The target is bacteriohemerythrin from Xanthomonadaceae, or possibly one domain of it. The site is a largely helical surface where hydrophobic side chains are flanked by arginines, and the binder is a 73-residue minibinder. All structures and binding effects here are model predictions, so experiments might show something different.

Target sequence: MAFFEWTPRLSVGIDSVDRQHRLLINYINELDDAVAQGRGSAVLKGMLERLRNYTRVHFAYEEAMFQVYRYEEANDHAHAHHAFVGMIEDCERRHARGENNVGDELLKYLKSWLSDHILIEDKTYAEVLIPRGAR

Starting binder sequence: MTFIELARALFRRFDANNGRDIRLDIRILEAIKKVLRILDRNKDDDDPDDDVDEADRREFRRLVRRAKREFLQ

Structure prediction before any mutation:
Amino acid sequence: MAFFEWTPRLSVGIDSVDRQHRLLINYINELDDAVAQGRGSAVLKGMLERLRNYTRVHFAYEEAMFQVYRYEEANDHAHAHHAFVGMIEDCERRHARGENNVGDELLKYLKSWLSDHILIEDKTYAEVLIPRGAR
Amino acid sequence: MTFIELARALFRRFDANNGRDIRLDIRILEAIKKVLRILDRNKDDDDPDDDVDEADRREFRRLVRRAKREFLQ
């Protein structure tokens, strides 16, 4: 079983968003596998960078959608996004300094945060935006 | 074509890439952001032929041509 398994429960009802969430989950699972295999620091650095890059791209997609469909809670949602990206960036900086910070605790945090964000925040915006034409 | 119509076409192109090329994803999102900034400057008037600043109208027409050439073939 994958560390973070995508299930239909995670669907927010917008196909593009669901596909992007699956890609994020896959990036987290790849990082988990690399940690479990004891992969070296350079490999983990590249995986953190790829996770941060795609997380930024995904969040920018959602925030653009909020503007197109005039989501009233867009700013509050974006603040949560910026905080999460900032946490990933801090993990990258600490890893570059030689800290042993990429492990089970980080992976569990990433999974828990993203799962809760999807199930609470993203489902909330989807309920509002789908009637306005978001697909 | 309206500002929102271009943004939606770019969203569809982003989705079709399905994460295969993050550099392309970034370029598409940059184009979306440019369109949305023009929309915001014009107080969310979605009609580029309405009471939209002339420089913004010209910029939008360039964005449409570039997007069709680079992304929306």
């Amino acid at each position: 079983m994958a560390f973070f398994e995508w299930t239909p429960r995670l669907s927010v009802g917008i196909d593009s968003v669901d596909r992007q969430h699956r890609l994020l989950i896959n990036y987290i699972n790849e990082l988990d596998d690399a940690v479990a295999q004891g992969r070296g620091s350079a490999v983990l650095k590249g995986m953190l960078e790829r996770l941060r890059n795609y997380t930024r791209v995904h969040f920018a997609y959602e925030e653009a959608m909020f503007q197109v469909y005039r989501y009233e809670e867009a700013n509050d949602h974006a603040h949560a996004h910026h905080a999460f990206v900032g946490m990933i960036e801090d993990c990258e900086r600490r890893h570059a300094r030689g800290e042993n910070n990429v492990g089970d605790e980080l992976l569990k945090y990433l999974k828990s945060w993203l799962s809760d964000h999807i199930l609470i925040e993203d489902k909330t915006y989807a309920e509002v935006l789908i009637p306005r034409g978001a697909r | 074509m309206t500002f929102i119509e271009l943004a939606r076409a770019l969203f569809r192109r982003f989705d079709a890439n399905n994460g295969r090329d993050i550099r392309l994803d970034i370029r598409i999102l940059e184009a979306i952001k440019k369109v949305l900034r023009i929309l915001d400057r014009n107080k969310d008037d979605d009609d580029p032929d309405d009471d939209v600043d002339e420089a913004d109208r010209r910029e939008f027409r360039r964005l449409v041509r570039r997007a069709k050439r680079e992304f929306l073939q």

At the start, the binder's first two helices cover target Val57, Ala60, Tyr61, Ala64, Met65 and Val68, with salt bridges to target Arg19 and Arg70 on either side. Every mutation is on the binder, and the starting design is the first running best.

## F11I+R23E+V52L

Binder Phe11 rests against target Tyr61, Ala64, Met65 and Val68, while Arg23 and Val52 make no lasting contact. Predicted affinity decreases relative to the running best. The model cannot place this variant reliably. Isoleucine may cover the hydrophobic patch less fully than a ring, though the other mutations could contribute.

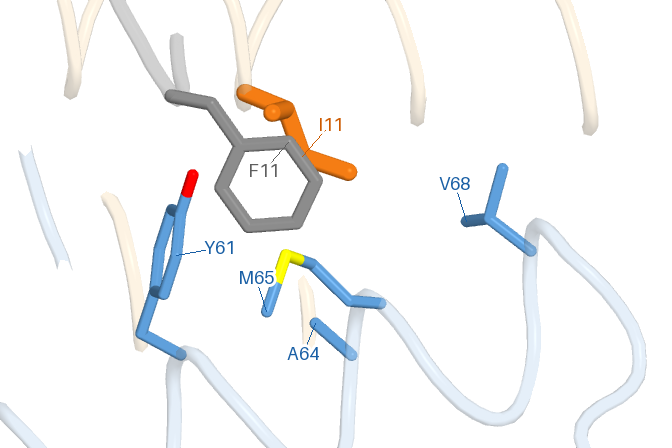
F11I near target Tyr61, Ala64, Met65 and Val68, with the old side chain gray, the new one orange and target residues blue. The close-ups each come from a single predicted structure, whose polar contacts are dashed; the text follows the consensus of the predictions, so the two can differ.

## F11Y+I26D

Binder Phe11 gains a hydroxyl at the same patch, and Ile26, which grazes target Val57, becomes acidic. For this variant, the interface is predicted to bind worse. Its position on the target is uncertain. Both mutations bring polar groups to a hydrophobic surface, where shedding water is probably costly.

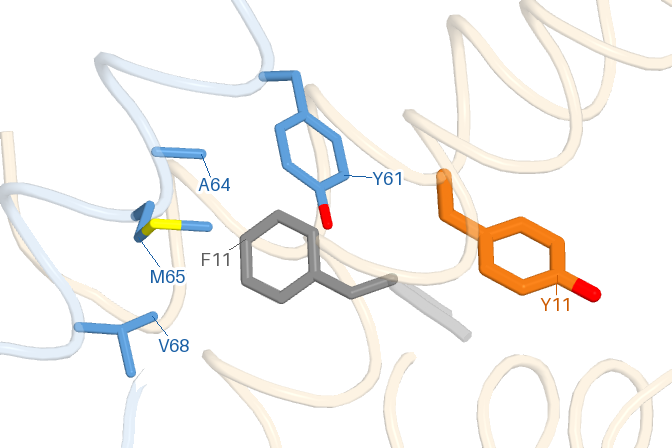
F11Y, overlaid on the earlier design's pose, with target Tyr61, Ala64, Met65 and Val68.

## F14L+I32G+D44A

Binder Phe14 lies against target Gln20, Val57 and Tyr61, Ile32 brushes Ala64, and Asp44 forms the salt bridge to Arg70. It seems from the prediction that this variant binds less strongly than the running best. No dependable pose emerges. Losing a ring, losing a charge pair and loosening a helix with glycine are all plausible causes.

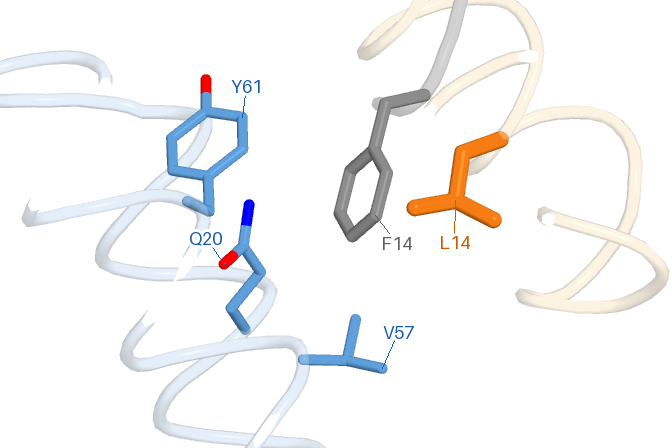
F14L, overlaid on the earlier design's pose, with target Gln20, Val57 and Tyr61.

## K33R+L39R

Binder Lys33 only skims target Ala60, and Leu39 has no stable contact. Predicted affinity increases greatly, and this variant becomes the running best.

Arg33 remains marginal, but Arg39 hydrogen-bonds to the backbone of target Gln67 and Val68. Backbone carbonyls near a helix end are good acceptors for arginine, so these bonds probably explain the gain, although the two mutations are not tested apart. The gain comes even though Arg39 sits near the like charge of target Arg70 and binder Leu36 loses touch with target Ala64.

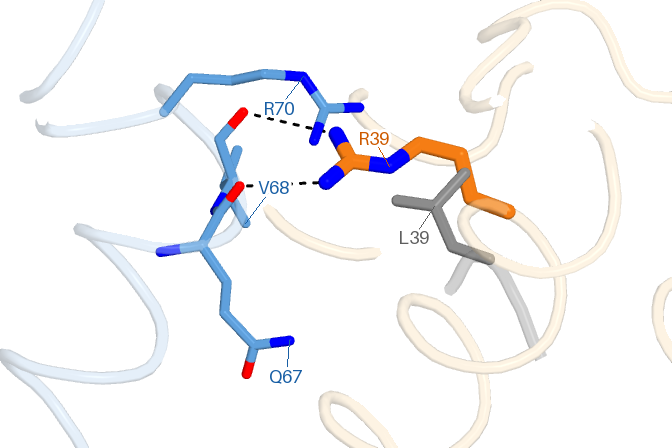
L39R with target Gln67, Val68 and Arg70.

## N18Q+R39E+D44A

Binder Asn18 lightly touches target Arg19 and Leu23, Arg39 bonds to the backbone of Gln67 and Val68, and Asp44 pairs with Arg70. For this variant, the interface is predicted to bind far worse.

Glu39 forms a salt bridge with target Arg70 but cannot donate the backbone hydrogen bonds. Ala44 makes no lasting contact, and Gln18 only grazes target Leu23. Binder Lys43 also ends up near target Arg70, and binder Ile26 loses its packing with target Val57. One new charge pair apparently does not repay these losses.

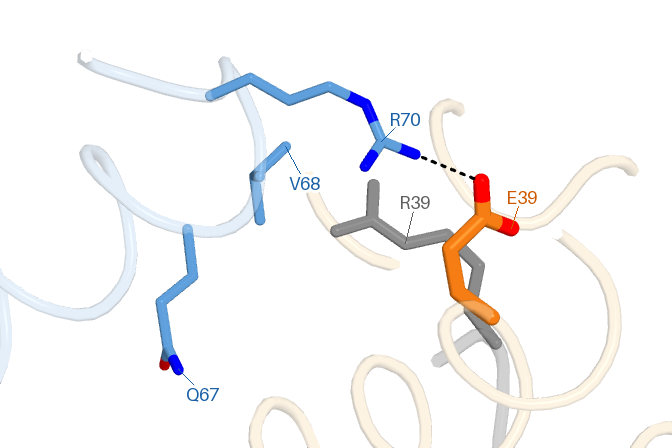
R39E with target Gln67, Val68 and Arg70.

## D15H+I22M+R33Y

Binder Asp15 touches target Ser16 and pairs with Arg19, Ile22 sits against Asn53 and Val57, and Arg33 brushes Ala60. The model suggests that this variant binds much less strongly than the running best. It finds no reliable placement. Histidine gives up the negative charge that suits target Arg19, one possible cause among three changes.

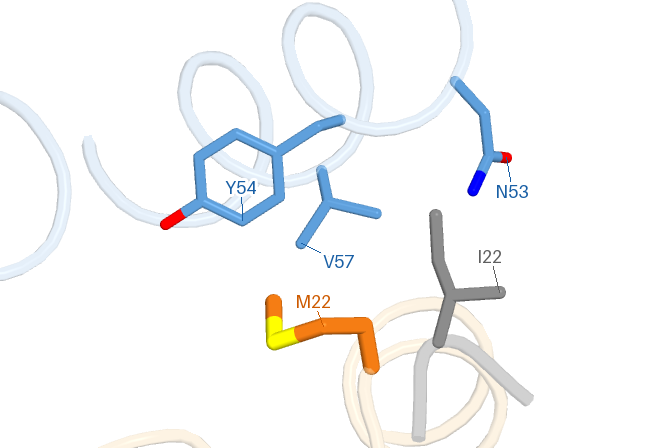
I22M with target Asn53, Tyr54 and Val57.

## D15P+N18A+R39Y

Binder Asp15 pairs with target Arg19, Asn18 grazes Arg19 and Leu23, and Arg39 bonds to the target backbone. Computed affinity falls far below the running best. The binding mode is unresolved. Polar anchors at both ends of the interface are replaced at once, and proline may also distort the first helix.

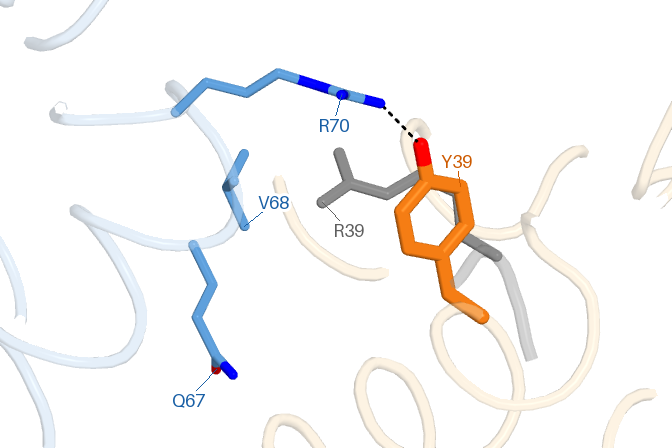
R39Y with target Gln67, Val68 and Arg70.

## L29A+L36I

Binder Leu29 covers target Val57, Ala60 and Tyr61, and Leu36 meets Gln67 and Val68. For this variant, the modelled interface binds much worse.

Ile36 keeps both contacts, whereas Ala29 no longer holds any. Binder Phe14 loses target Gln20, and binder Asp40 gains a salt bridge to target Arg70. The likeliest problem is the gap that alanine leaves over the central hydrophobic surface.

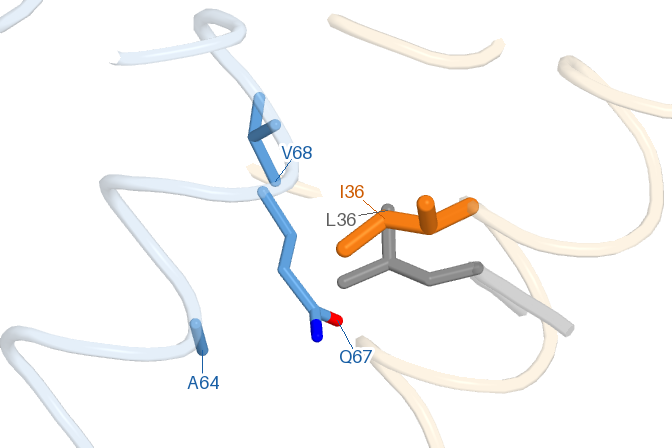
L36I with target Ala64, Gln67 and Val68.

## R8Y+F11I+L29Y

Binder Arg8 hydrogen-bonds to target Tyr69 and lies near the like charge of Arg135, while binder Phe11 and Leu29 both contact target Tyr61 and its neighbours. This variant is expected to bind far less strongly than the running best. Its pose is uncertain. Any relief of charge repulsion is probably outweighed by reshaping two central hydrophobic side chains.

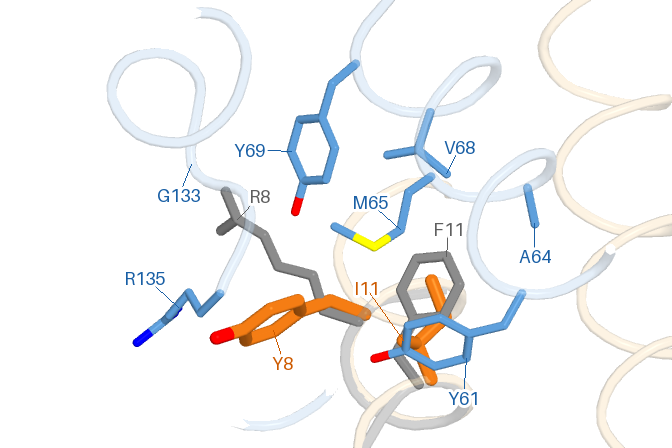
F11I and R8Y, overlaid on the earlier design's pose, with target residues including Tyr61, Val68, Tyr69 and Arg135.

## L29K+L36E

Two binder leucines become charged: Leu29, over target Val57, Ala60 and Tyr61, and Leu36, beside Gln67 and Val68. Predicted affinity drops sharply relative to the running best. The model cannot settle on a complex. Burying charges against a mostly nonpolar surface is a likely reason.

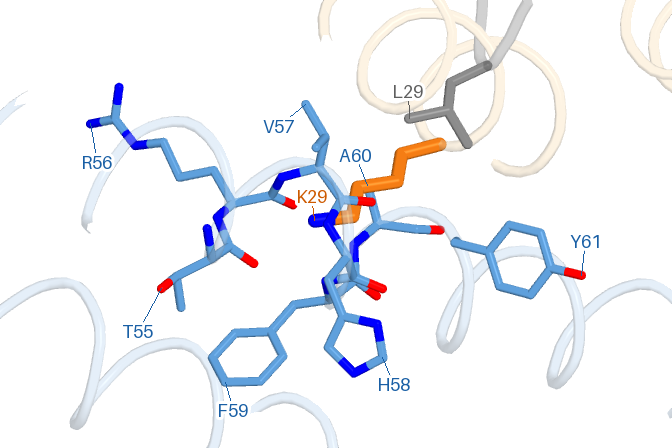
L29K, overlaid on the earlier design's pose, with target residues Thr55 through Tyr61.

## I22P+R39A

Binder Ile22 contacts target Asn53 and Val57, and Arg39 bonds to the backbone of Gln67 and Val68. For this variant, the interface is computed to bind far worse. No trustworthy pose is found. Alanine cannot make arginine's hydrogen bonds, and proline may disturb the second helix.

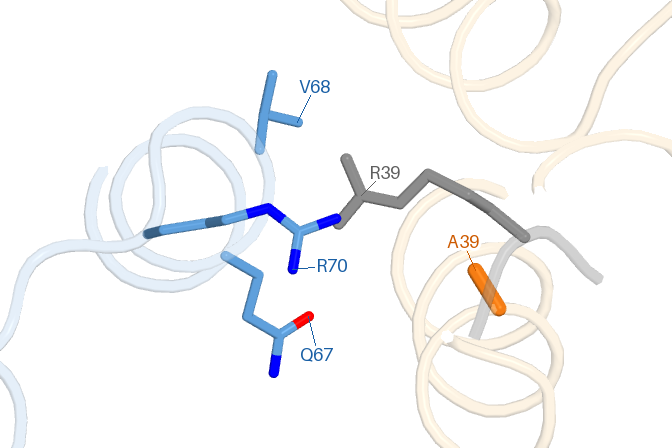
R39A with target Gln67, Val68 and Arg70.

## F14Q+R39E

Binder Phe14 lies against target Gln20, Val57 and Tyr61, and Arg39 again holds the target backbone. It seems from the model that this variant binds much less strongly than the running best. Its placement is unclear. Glu39 now fares poorly with Asp44 intact too, but trading an aromatic ring for a polar amide could be just as responsible.

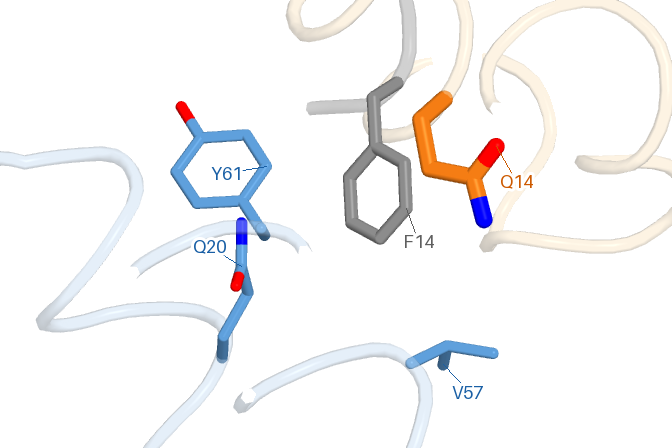
F14Q, overlaid on the earlier design's pose, with target Gln20, Val57 and Tyr61.

## I4Y+G19Y+L29V

Binder Ile4 contacts target Val68, loop residue Gly19 skims Leu23, Tyr27 and Tyr54, and Leu29 covers Val57, Ala60 and Tyr61. Modelled affinity decreases greatly. The variant cannot be positioned with confidence. Valine has less reach than leucine, and the tyrosines may crowd the interface or strain the loop.

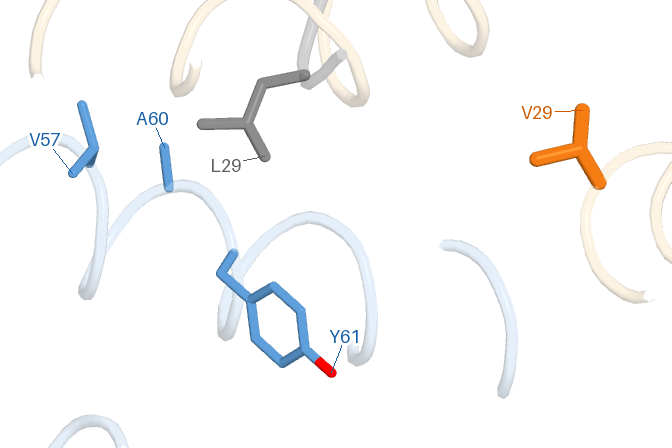
L29V, overlaid on the earlier design's pose, with target Val57, Ala60 and Tyr61.

## F11Q+D44E

Binder Phe11 spans target Tyr61, Ala64, Met65 and Val68, and Asp44 pairs with Arg70. For this variant, the interface is predicted to bind much worse.

Glu44 preserves the salt bridge, but Gln11 retains only target Tyr61, and binder Ile26 loses its packing with target Val57. With the charge pair intact, the loss of hydrophobic coverage at position 11 is the more likely cause.

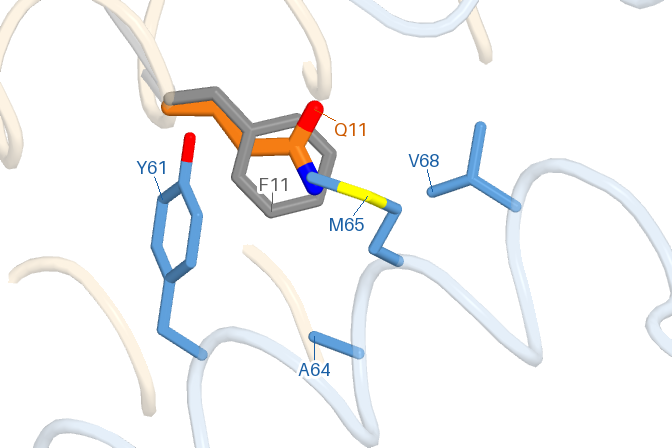
F11Q with target Tyr61, Ala64, Met65 and Val68.

## F14V+D25F+D44W

Binder Phe14 contacts target Gln20, Val57 and Tyr61, Asp25 brushes Tyr54 and Val57, and Asp44 pairs with Arg70. This variant appears in the prediction to bind far less strongly than the running best. No clear pose results. Adding rings elsewhere apparently does not make up for removing the Phe14 ring and a salt bridge.

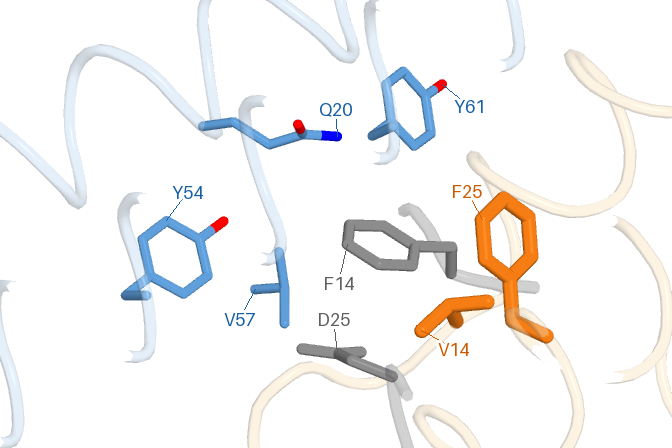
F14V and D25F, overlaid on the earlier design's pose, with target Gln20, Tyr54, Val57 and Tyr61.

## A7I+L29A

Binder Ala7 just reaches target Val68, and Leu29 covers Val57, Ala60 and Tyr61. Predicted affinity is far lower than for the running best. The complex is poorly defined. This is the second poor result with Ala29, which points to leucine's packing, though Ile7 may add crowding.

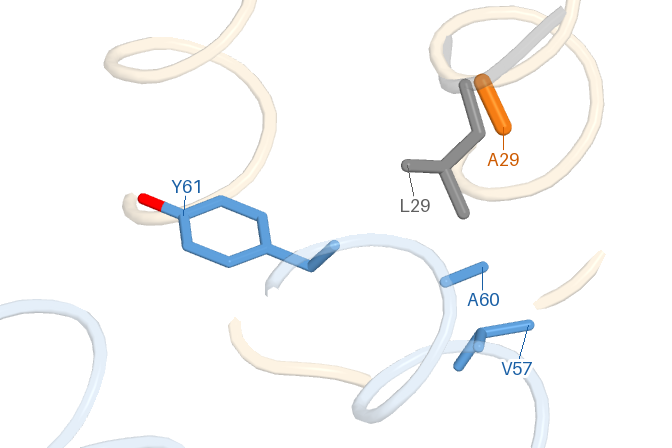
L29A, overlaid on the earlier design's pose, with target Val57, Ala60 and Tyr61.

## A7Y+R39P

Binder Ala7 grazes target Val68, and Arg39 bonds to the backbone of Gln67 and Val68. For this variant, the interface is expected to bind far worse. The model gives no firm placement. Proline removes those hydrogen bonds and tends to break helices, while tyrosine may be too large for position 7.

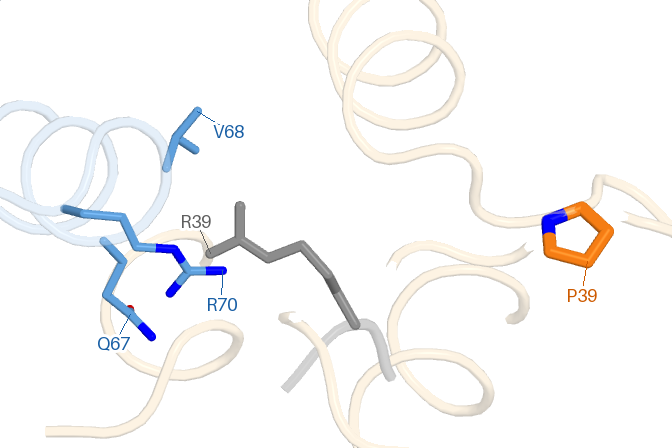
R39P with target Gln67, Val68 and Arg70.

## F14Y+R33K

Binder Phe14, against target Gln20, Val57 and Tyr61, gains a hydroxyl, and Arg33, which skims Ala60, reverts to lysine. The prediction suggests that this variant binds much less strongly than the running best. Its pose is unreliable, and the earlier contacts do not explain so large an effect from such conservative changes. The hydroxyl may not fit, or Arg33 may matter more than its slight contact implies.

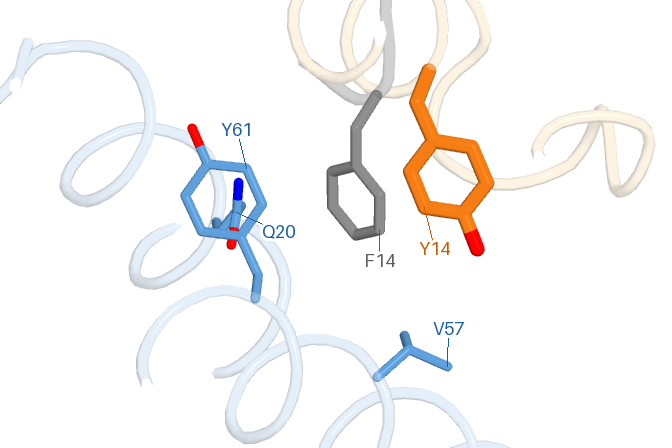
F14Y, overlaid on the earlier design's pose, with target Gln20, Val57 and Tyr61.

## I22M+D25Q+L36A

Binder Ile22 contacts target Asn53 and Val57, Asp25 brushes Tyr54 and Val57, and Leu36 meets Gln67 and Val68. Predicted affinity increases, and this variant becomes the running best.

Met22 adds target Tyr54 to its contacts, Gln25 settles against Val57, and Ala36 keeps only Gln67. Binder Ala7 takes over from Ile4 against target Val68, binder Asp40 gains a salt bridge to target Arg70, and binder Leu29 loses target Val57. Flexible methionine and uncharged glutamine plausibly suit the surface around Val57, but no single mutation can be credited. Met22 also appeared in D15H+I22M+R33Y, so that loss more likely came from its companions.

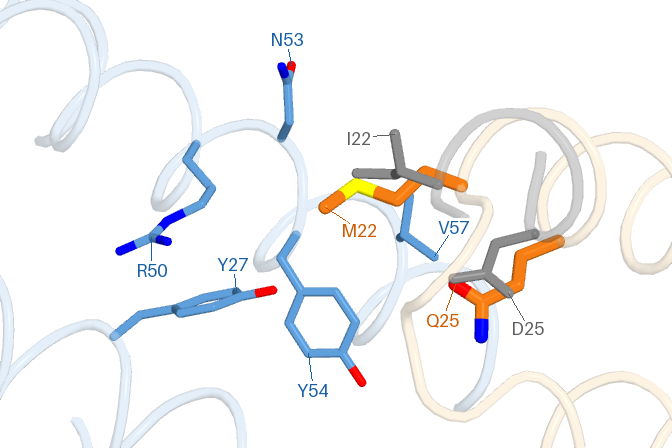
I22M and D25Q with target Tyr27, Arg50, Asn53, Tyr54 and Val57.

## Resulting design

The best design overall carries I22M+D25Q+K33R+L36A+L39R. It is predicted to bind far better than the starting design, with a confidently modelled interface.

Final binder sequence: MTFIELARALFRRFDANNGRDMRLQIRILEAIRKVARIRDRNKDDDDPDDDVDEADRREFRRLVRRAKREFLQ

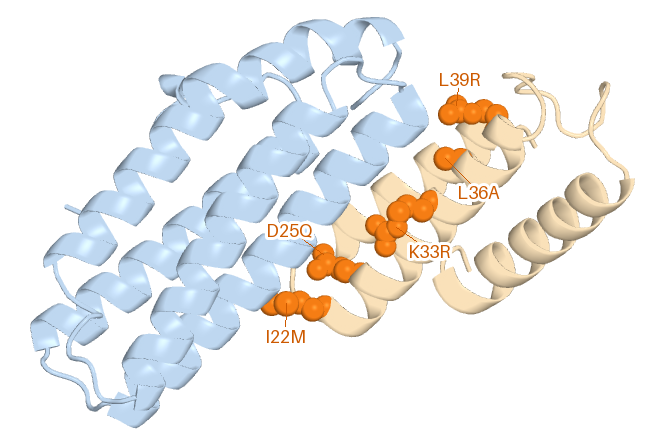
The final complex, with the target pale blue, the binder pale orange and side chains that differ from the start as orange spheres.

## What the target wants

The predictions favor a hydrophobic centre, with binder Phe11, Phe14 and Leu29 covering the target surface from Val57 to Val68 and all touching Tyr61. Every variant that alters one of these three fares worse, even with conservative replacements, though always alongside other mutations. Next to them, binder Met22, Gln25 and Ile26 gather around target Val57, and alanine is enough at binder positions 7 and 36.

At the rim, the predictions favor arginine at binder position 39, bonding to the backbone of target Gln67 and Val68, and retain binder Arg8 for target Tyr69 and the arginine introduced at 33. Acidic side chains suit the target's arginines, with binder Asp15 facing Arg19 and binder Asp40 and Asp44 facing Arg70.

The changes to avoid, by these predictions, are smaller, polar or charged replacements for the three central residues, proline or glycine in the interface helices, and giving up Arg39's backbone hydrogen bonds for a salt bridge.